The target is the regulatory protein RecX from Chloroflexota: MAAAYAAAFLRFMQEITALTRQKRNPDRVNVFLDGEFAFGLAEISAARLRVGQSVSPDDIAVLQQEDTLEKAKQSAFRYISYRPRSIAEVERNLRGKSYDELVITQVVTRLQELQLLDDLSFTQFWVEQRETFKPRSALALRQELMQKGVARDIIDEALADVDETAVAHKAAAMRVNRWQHLPEDQFRKKMGGYLQRRGFNYAVIREITDELWENLSHDH

The starting binder is a nanobody: DVQLVESGGGLVQAGGSLRLSCAASGFTVSDDNMYWGRQAPGKGREWVSGINDGGGATAYASSVKGRFTISRDNAKNTLYLQMNNLKPEDTALYYCAKGEIGEDDEIYWGQGTQVTVSS

Co-folded model of the target and the binder:
Amino acid sequence: MAAAYAAAFLRFMQEITALTRQKRNPDRVNVFLDGEFAFGLAEISAARLRVGQSVSPDDIAVLQQEDTLEKAKQSAFRYISYRPRSIAEVERNLRGKSYDELVITQVVTRLQELQLLDDLSFTQFWVEQRETFKPRSALALRQELMQKGVARDIIDEALADVDETAVAHKAAAMRVNRWQHLPEDQFRKKMGGYLQRRGFNYAVIREITDELWENLSHDH
Amino acid sequence: DVQLVESGGGLVQAGGSLRLSCAASGFTVSDDNMYWGRQAPGKGREWVSGINDGGGATAYASSVKGRFTISRDNAKNTLYLQMNNLKPEDTALYYCAKGEIGEDDEIYWGQGTQVTVSS
Repeated sequence: MAAAYAAAFLRFMQEITALTRQKRNPDRVNVFLDGEFAFGLAEISAARLRVGQSVSPDDIAVLQQEDTLEKAKQSAFRYISYRPRSIAEVERNLRGKSYDELVITQVVTRLQELQLLDDLSFTQFWVEQRETFKPRSALALRQELMQKGVARDIIDEALADVDETAVAHKAAAMRVNRWQHLPEDQFRKKMGGYLQRRGFNYAVIREITDELWENLSHDH
Repeated sequence: DVQLVESGGGLVQAGGSLRLSCAASGFTVSDDNMYWGRQAPGKGREWVSGINDGGGATAYASSVKGRFTISRDNAKNTLYLQMNNLKPEDTALYYCAKGEIGEDDEIYWGQGTQVTVSS
């Protein structure tokens, strides 16, 4: 009876026979069980293991689940390092890498706890970047932020102080030198179409193009 | 074809200065939004600074604001990054880029130039 229990128990256990750091990724360790490669782990997880240690199938499953979560966290840290991200952007990015919803929720919660993921901060970044590099109407900006999953009250607050005419002037300044030599009708068509594609309404477009043309006419 | 070639990197002591250059070909730098990004060893890439097309407006990541200055020389078709008061955490491979910062797949990156800041 006792010998049969001991033999059955040993059949389910494997021995860690090597722990070797990966050459291409020194933060990762290869785990060898019973002389053969079994799986990789993050170095911090592998630091709690030693050569000669016995592990059960349940121990292996726990180690692999912890490693999946660590990989997902590191993937998300890398994704947000480039620029501020919305919560929805991070969720979609992890989902595209086939992480399950429980893992995604844990990662997002952790990033929020670290104050590295915040839709208010993301929205402030997005509005500033658009105004500098791709000026668009407030309506177009609202639609972009909604597509990024930002809550309406955050969008409303961020856009409350936007000066639509000032933004339209910024957009026009990026193109006026290309078209300033055209006859009036051609200038208005080119500039008007451009501002329309940036989302500005007719009243704003008319105001901007009238002002720009008047300035060009007085420079004779 | 579009080409972005960075230069001017090197080893510098903390508190020092460097000026990076990005020679562009296949397009005119003033016709596009241009950026600098950086990537420290084992880290993700970080947006650093940008200059818009046509208007001359600039923006900076908070970690470099007041220390770094982006500029361009349209006659030489070249983008610059003046880096002052360098810190060890500024150590990275620095890339110039063109495209749309908010749309990750619309950015064309150069090969990069190494900056190493020693204490």

The site on RecX is mostly helical. It offers two aromatic rings, Tyr82 and Phe133, among positively charged residues such as Arg83, Arg130 and Arg175. Numbering is sequential along each chain and follows no antibody scheme. All structures and binding outcomes here are computed, and none has been measured.

Each round mutates the parent, meaning the best design so far.

## Round 1: D53E

The D53E variant is predicted to engage RecX more strongly than the starting nanobody. In the binder's CDR2 loop, Asp53 forms a salt bridge with target Arg175. Glu53 keeps it, adds another to Arg178, and rests against Met174 and Arg175. Glutamate carries the same charge one carbon farther out, and that reach probably explains the gain. This variant becomes the parent.

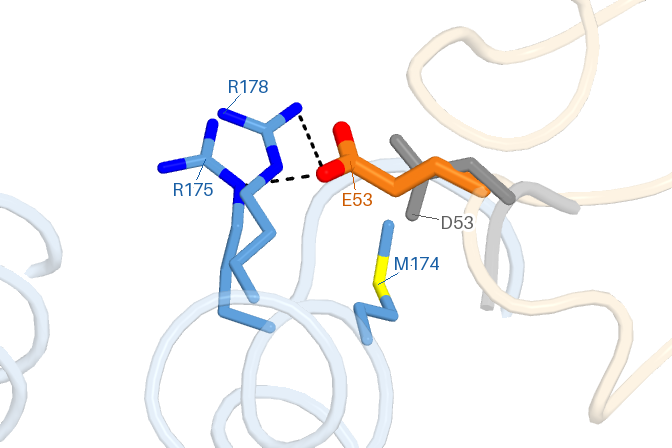
D53E, with the old side chain in gray, the new one in orange, and target Met174, Arg175 and Arg178 in blue. Here and below, any dashes link polar atoms that lie close in one sampled model; some don't hold up in repeat predictions, and the text doesn't count them.

## Round 2: D104E and I107L

The prediction is that D104E and I107L together strengthen binding. In CDR3, position 104 trades salt bridges with target Arg83 and Arg85 for contact with Tyr82. Binder Glu103 takes over those arginines, releasing target Arg130, while binder Trp47 gains contact with target Phe125. Position 107 only grazes Tyr82 before and after. This round cannot divide the credit, and both mutations carry forward.

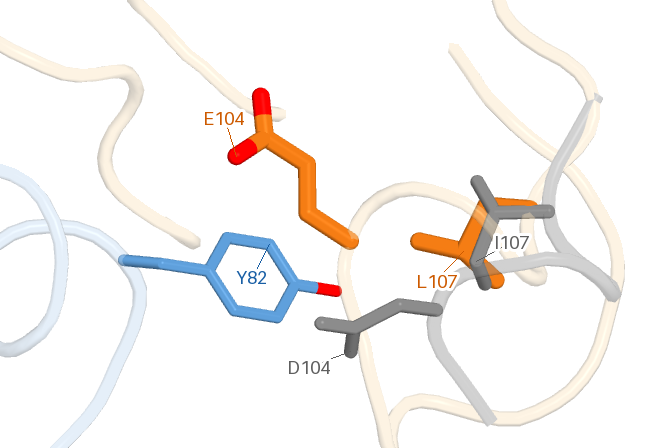
D104E and I107L beside target Tyr82, with the old binder laid onto the new pose.

## Round 3: N33M

Calculations indicate that N33M strongly disfavors complex formation. Asn33, in the binder's CDR1, lies against target Phe133 and hydrogen-bonds to its backbone. Methionine cannot reproduce the amide's hydrogen bonding, a plausible cause, though the variant cannot be placed reliably enough to read its contacts. Asn33 stays.

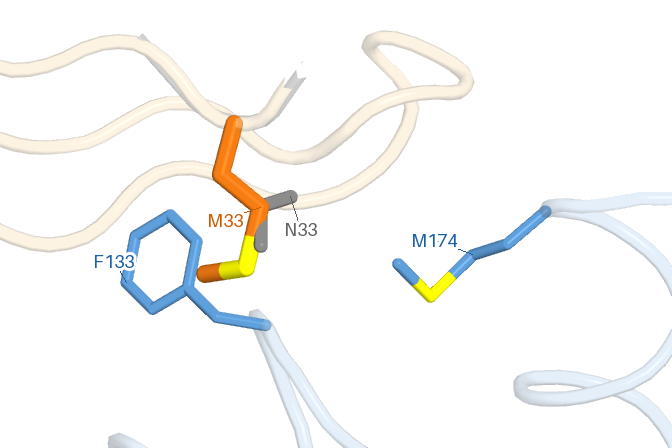
N33M laid onto the parent's pose, near target Phe133 and Met174.

## Round 4: E103Y

For predicted binding, E103Y is detrimental. Binder Glu103 pairs with target Arg83 and Arg85, despite the nearby negative charge of target Glu89. Tyrosine loses both salt bridges and merely brushes target Arg130 and Lys134. Other CDR3 residues pick up bonds to Arg130, apparently without making up the loss. The parent stands.

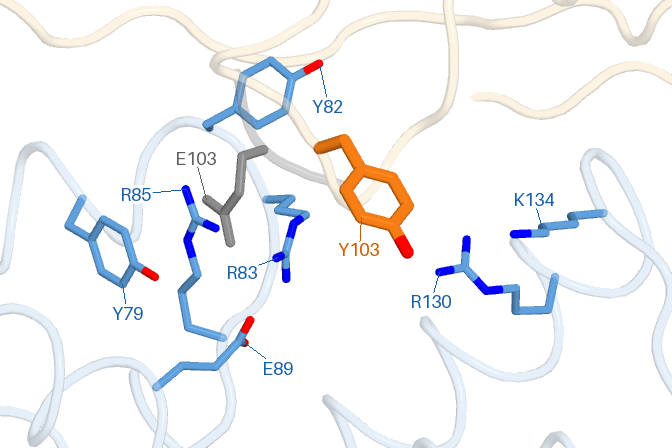
E103Y among target Arg83, Arg85, Glu89, Arg130 and Lys134.

## Round 5: I101N

In the model, I101N makes the binder far less sticky toward RecX. Ile101, in CDR3, nestles against target Tyr82 and Gln129. A smaller, polar asparagine may fail to supply the packing this particular parent uses, but no trustworthy pose emerges to check that. The mutation is dropped.

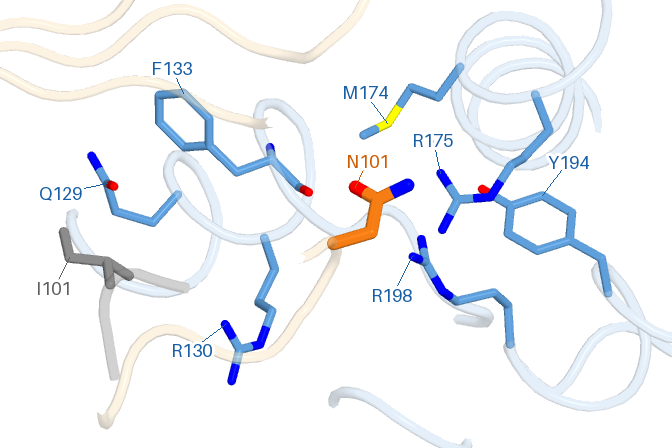
I101N laid onto the parent's pose, with target residues including Gln129, Arg130 and Phe133.

## Round 6: N33E

The N33E variant is expected to engage RecX much less strongly than the parent. Binder Glu33 still touches target Phe133, but the hydrogen bond to its backbone disappears, and binder Trp47 loses contact with that residue. Unlike asparagine, a charged glutamate side chain cannot donate a hydrogen bond, which may be the problem. Asn33 is retained.

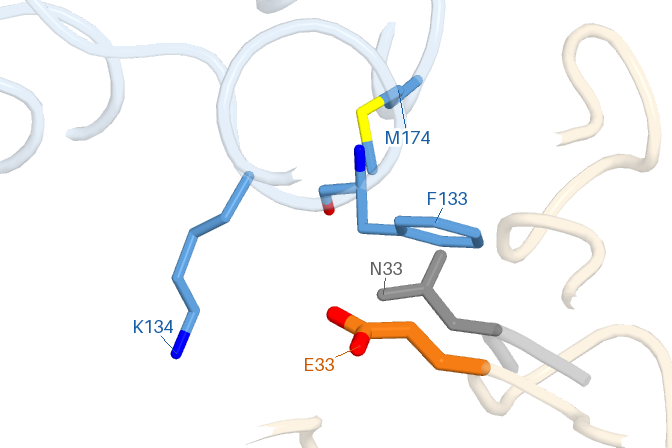
N33E beside target Phe133, Lys134 and Met174.

## Round 7: Y35P and N52D

The computed verdict is that Y35P with N52D greatly weakens binding. Binder Tyr35 and Asn52 both lean on target Phe133, and Asn52 also hydrogen-bonds to the backbone of target Thr132. Proline could distort the binder's strand, and aspartate removes a hydrogen-bond donor. With two mutations and no dependable structure, neither can be singled out. Both are discarded.

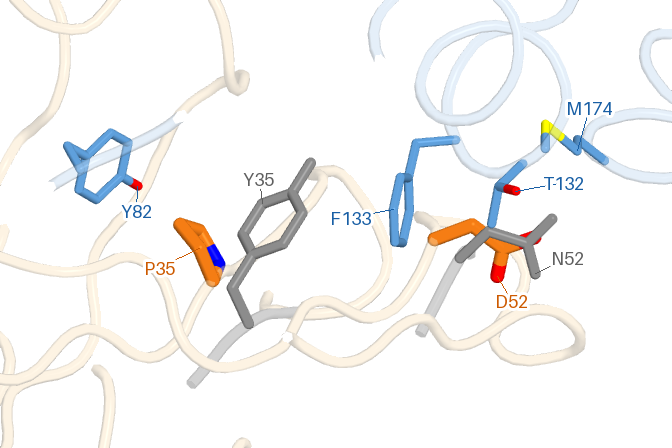
Y35P and N52D with target Tyr82, Thr132, Phe133 and Met174.

## Round 8: I51L

Calculations suggest that I51L is roughly neutral toward complex formation. Either side chain at this CDR2 position only skims target Phe133, so swapping similar hydrophobic residues probably matters little. Binder Glu53 loses its contact with target Met174 at no evident cost. The parent keeps Ile51.

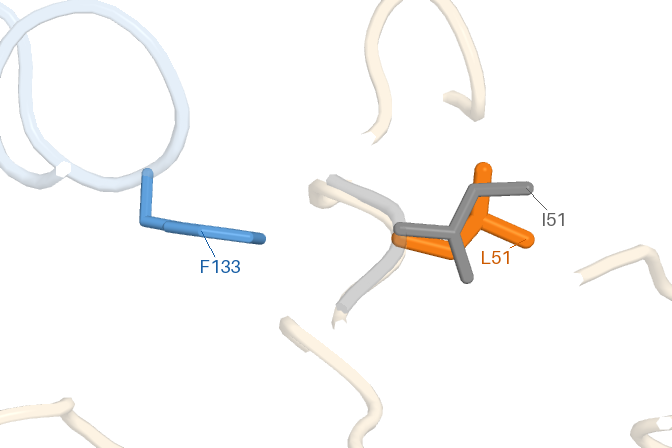
I51L near target Phe133.

## Round 9: E104D

As far as modelled binding goes, E104D is harmful. Restoring the binder's aspartate exchanges contact with target Tyr82 for a salt bridge to Arg85, while binder Glu103 loses its bridges to Arg83 and Arg85. Because Leu107 remains, this isolates the benefit of glutamate at 104, perhaps a mix of packing and loop positioning. Glu104 stays.

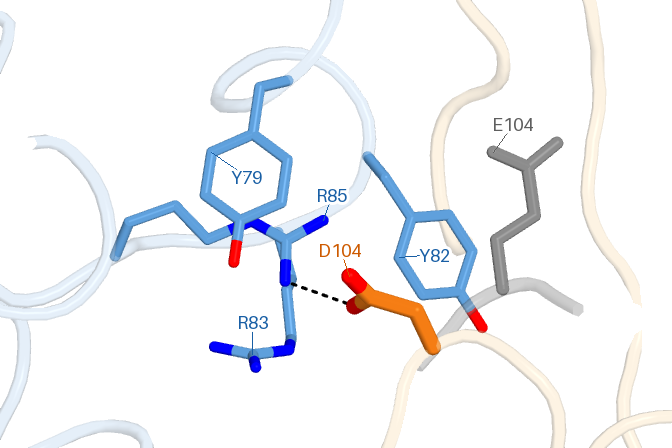
E104D with target Tyr79, Tyr82, Arg83 and Arg85.

## Round 10: Y35R and L107F

Y35R with L107F leaves the binder about as sticky as before in the prediction. Binder Arg35 hydrogen-bonds to target Gln129 where tyrosine touched Phe133, and binder Phe107 sits against target Tyr82, which leucine hardly reached. Elsewhere, CDR3 gains packing but loses polar bonds to target Arg83. These changes may cancel, and neither mutation is kept.

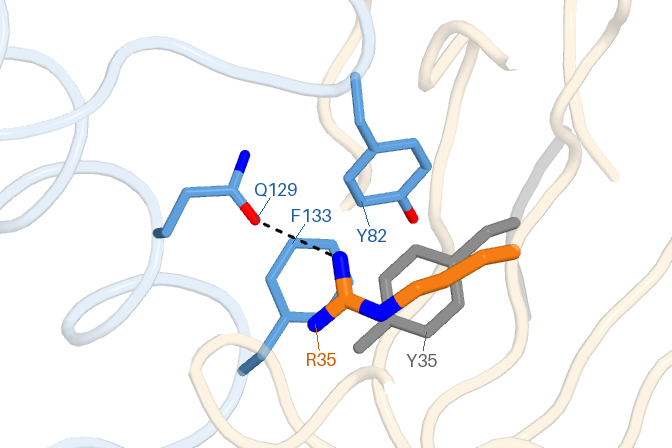
Y35R with target Tyr82, Gln129 and Phe133.

## Round 11: N52L

The N52L variant is predicted to hold RecX far more weakly than the parent. Binder Asn52 contacts target Phe133 and Met174 while bonding to the Thr132 backbone. Leucine is similar in size, but its side chain cannot hydrogen-bond. That is the likely cost, although the variant's placement is too uncertain to confirm it. Asn52 remains.

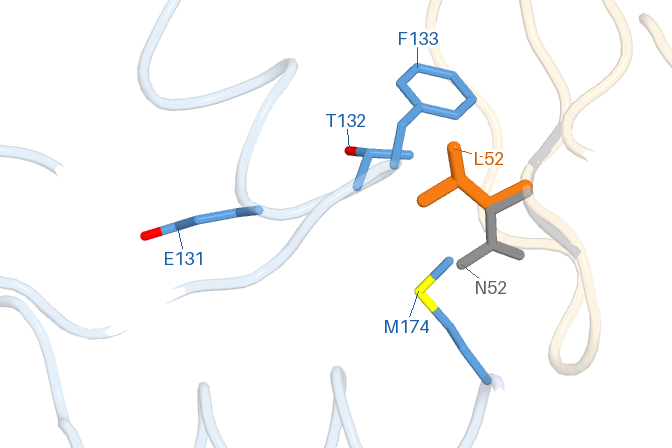
N52L laid onto the parent's pose, near target Glu131, Thr132, Phe133 and Met174.

## Round 12: G55V

The expectation from the model is that G55V strengthens binding. Gly55, in the binder's CDR2, has no steady contact with RecX. Valine reaches target Ala173 and Met174, a nonpolar patch of helix that should suit a small hydrophobic side chain. The backbone of binder Ile101 also gains a hydrogen bond to target Arg130. This variant becomes the parent.

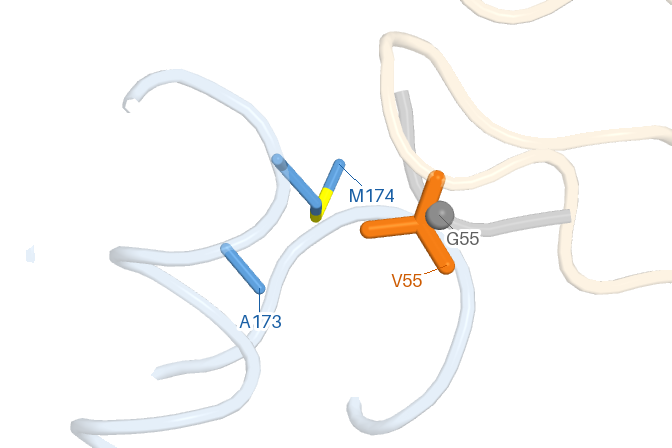
G55V beside target Ala173 and Met174.

## Round 13: N33L

By calculation, N33L heavily disfavors the complex. Binder Leu33 keeps contact with target Phe133 but loses the hydrogen bond to its backbone, and binder positions 53, 55 and 101 shed contacts too. As with glutamate, touching Phe133 seems insufficient without that bond. The parent is unchanged.

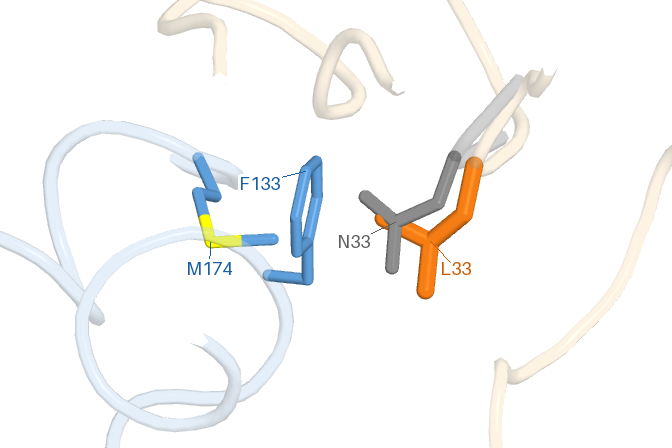
N33L beside target Phe133 and Met174.

## Round 14: I101N

For predicted binding, I101N on this parent is about neutral. Binder Ile101 now touches target Phe133 and bonds through its backbone to Arg130, which asparagine scarcely reaches. Binder Glu100 gains a salt bridge to target Arg198, and binder Gly102 switches its backbone bond from target Arg83 to Tyr82, possibly compensating.

The same mutation is very costly in round 5, whose parent differs only at position 55. A residue's value evidently depends on the rest of the design. Ile101 is kept.

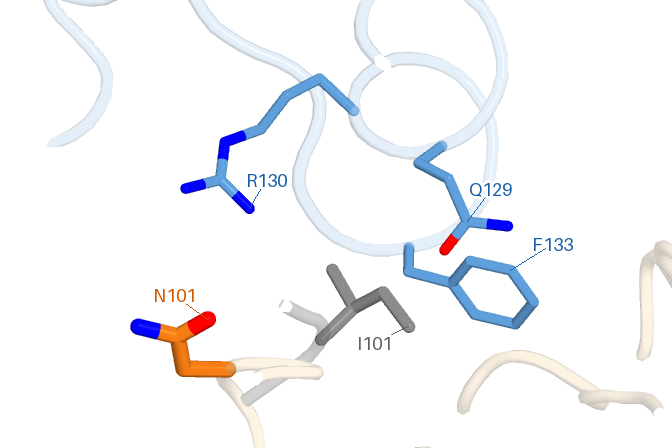
I101N with target Gln129, Arg130 and Phe133.

## Round 15: N33W and N52W

Together, N33W and N52W make the modelled binder far less sticky. Both binder asparagines bond to the target backbone, at Phe133 and Thr132 respectively. Bulky tryptophans probably disrupt those bonds and crowd the site, but there is no reliable pose, and their effects cannot be separated. Neither carries forward.

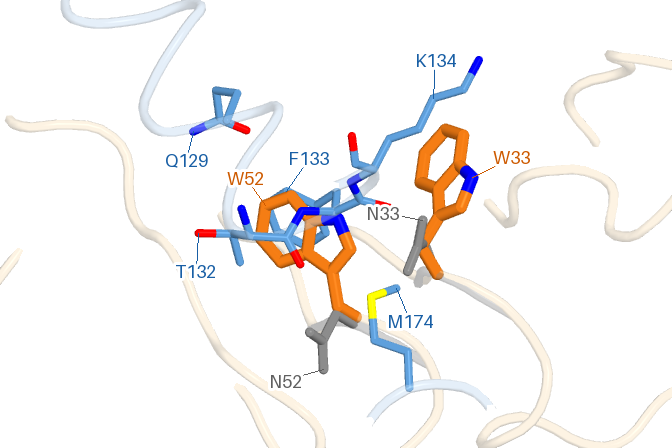
N33W and N52W laid onto the parent's pose, around target Thr132, Phe133 and Met174.

## What RecX wants from a binder

The best design comes from round 12. It carries D53E, G55V, D104E and I107L, and is predicted to bind far better than the start, with a confidently modelled interface.

Its sequence is: DVQLVESGGGLVQAGGSLRLSCAASGFTVSDDNMYWGRQAPGKGREWVSGINEGVGATAYASSVKGRFTISRDNAKNTLYLQMNNLKPEDTALYYCAKGEIGEEDELYWGQGTQVTVSS

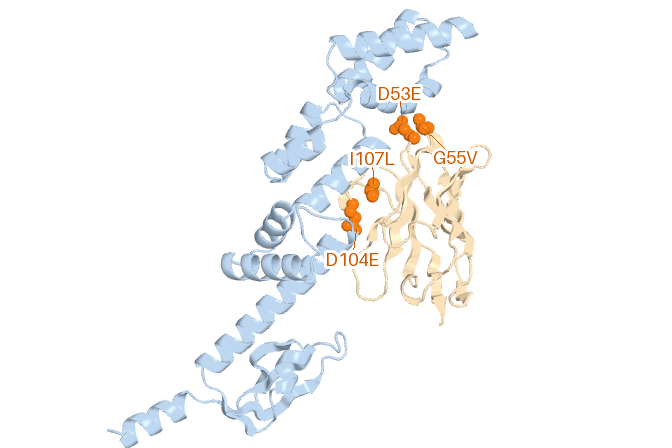
The whole final complex, with RecX in pale blue, the nanobody in pale orange, and side chains that differ from the start as orange spheres.

The predictions favor asparagine at binder positions 33 and 52, where small amides bond to the target backbone at Phe133 and Thr132. Every variant replacing either fares much worse, so avoid hydrophobic, acidic or bulky substitutes. Nearby, they favor glutamate at 53 to reach target Arg175 and Arg178, and a small hydrophobic valine at 55 to cover Ala173 and Met174.

Target Tyr82 meets the binder's framework residues Arg45, Trp47 and Trp109, none tested by mutation, along with Glu104, which is preferred over aspartate. Glutamate also beats tyrosine at binder position 103, although its salt bridges are absent from the final model. Isoleucine is the safer choice at 101, since asparagine is tolerated in only one of two backgrounds. CDR3 contacts shift between designs, so changes there are best judged afresh in each parent.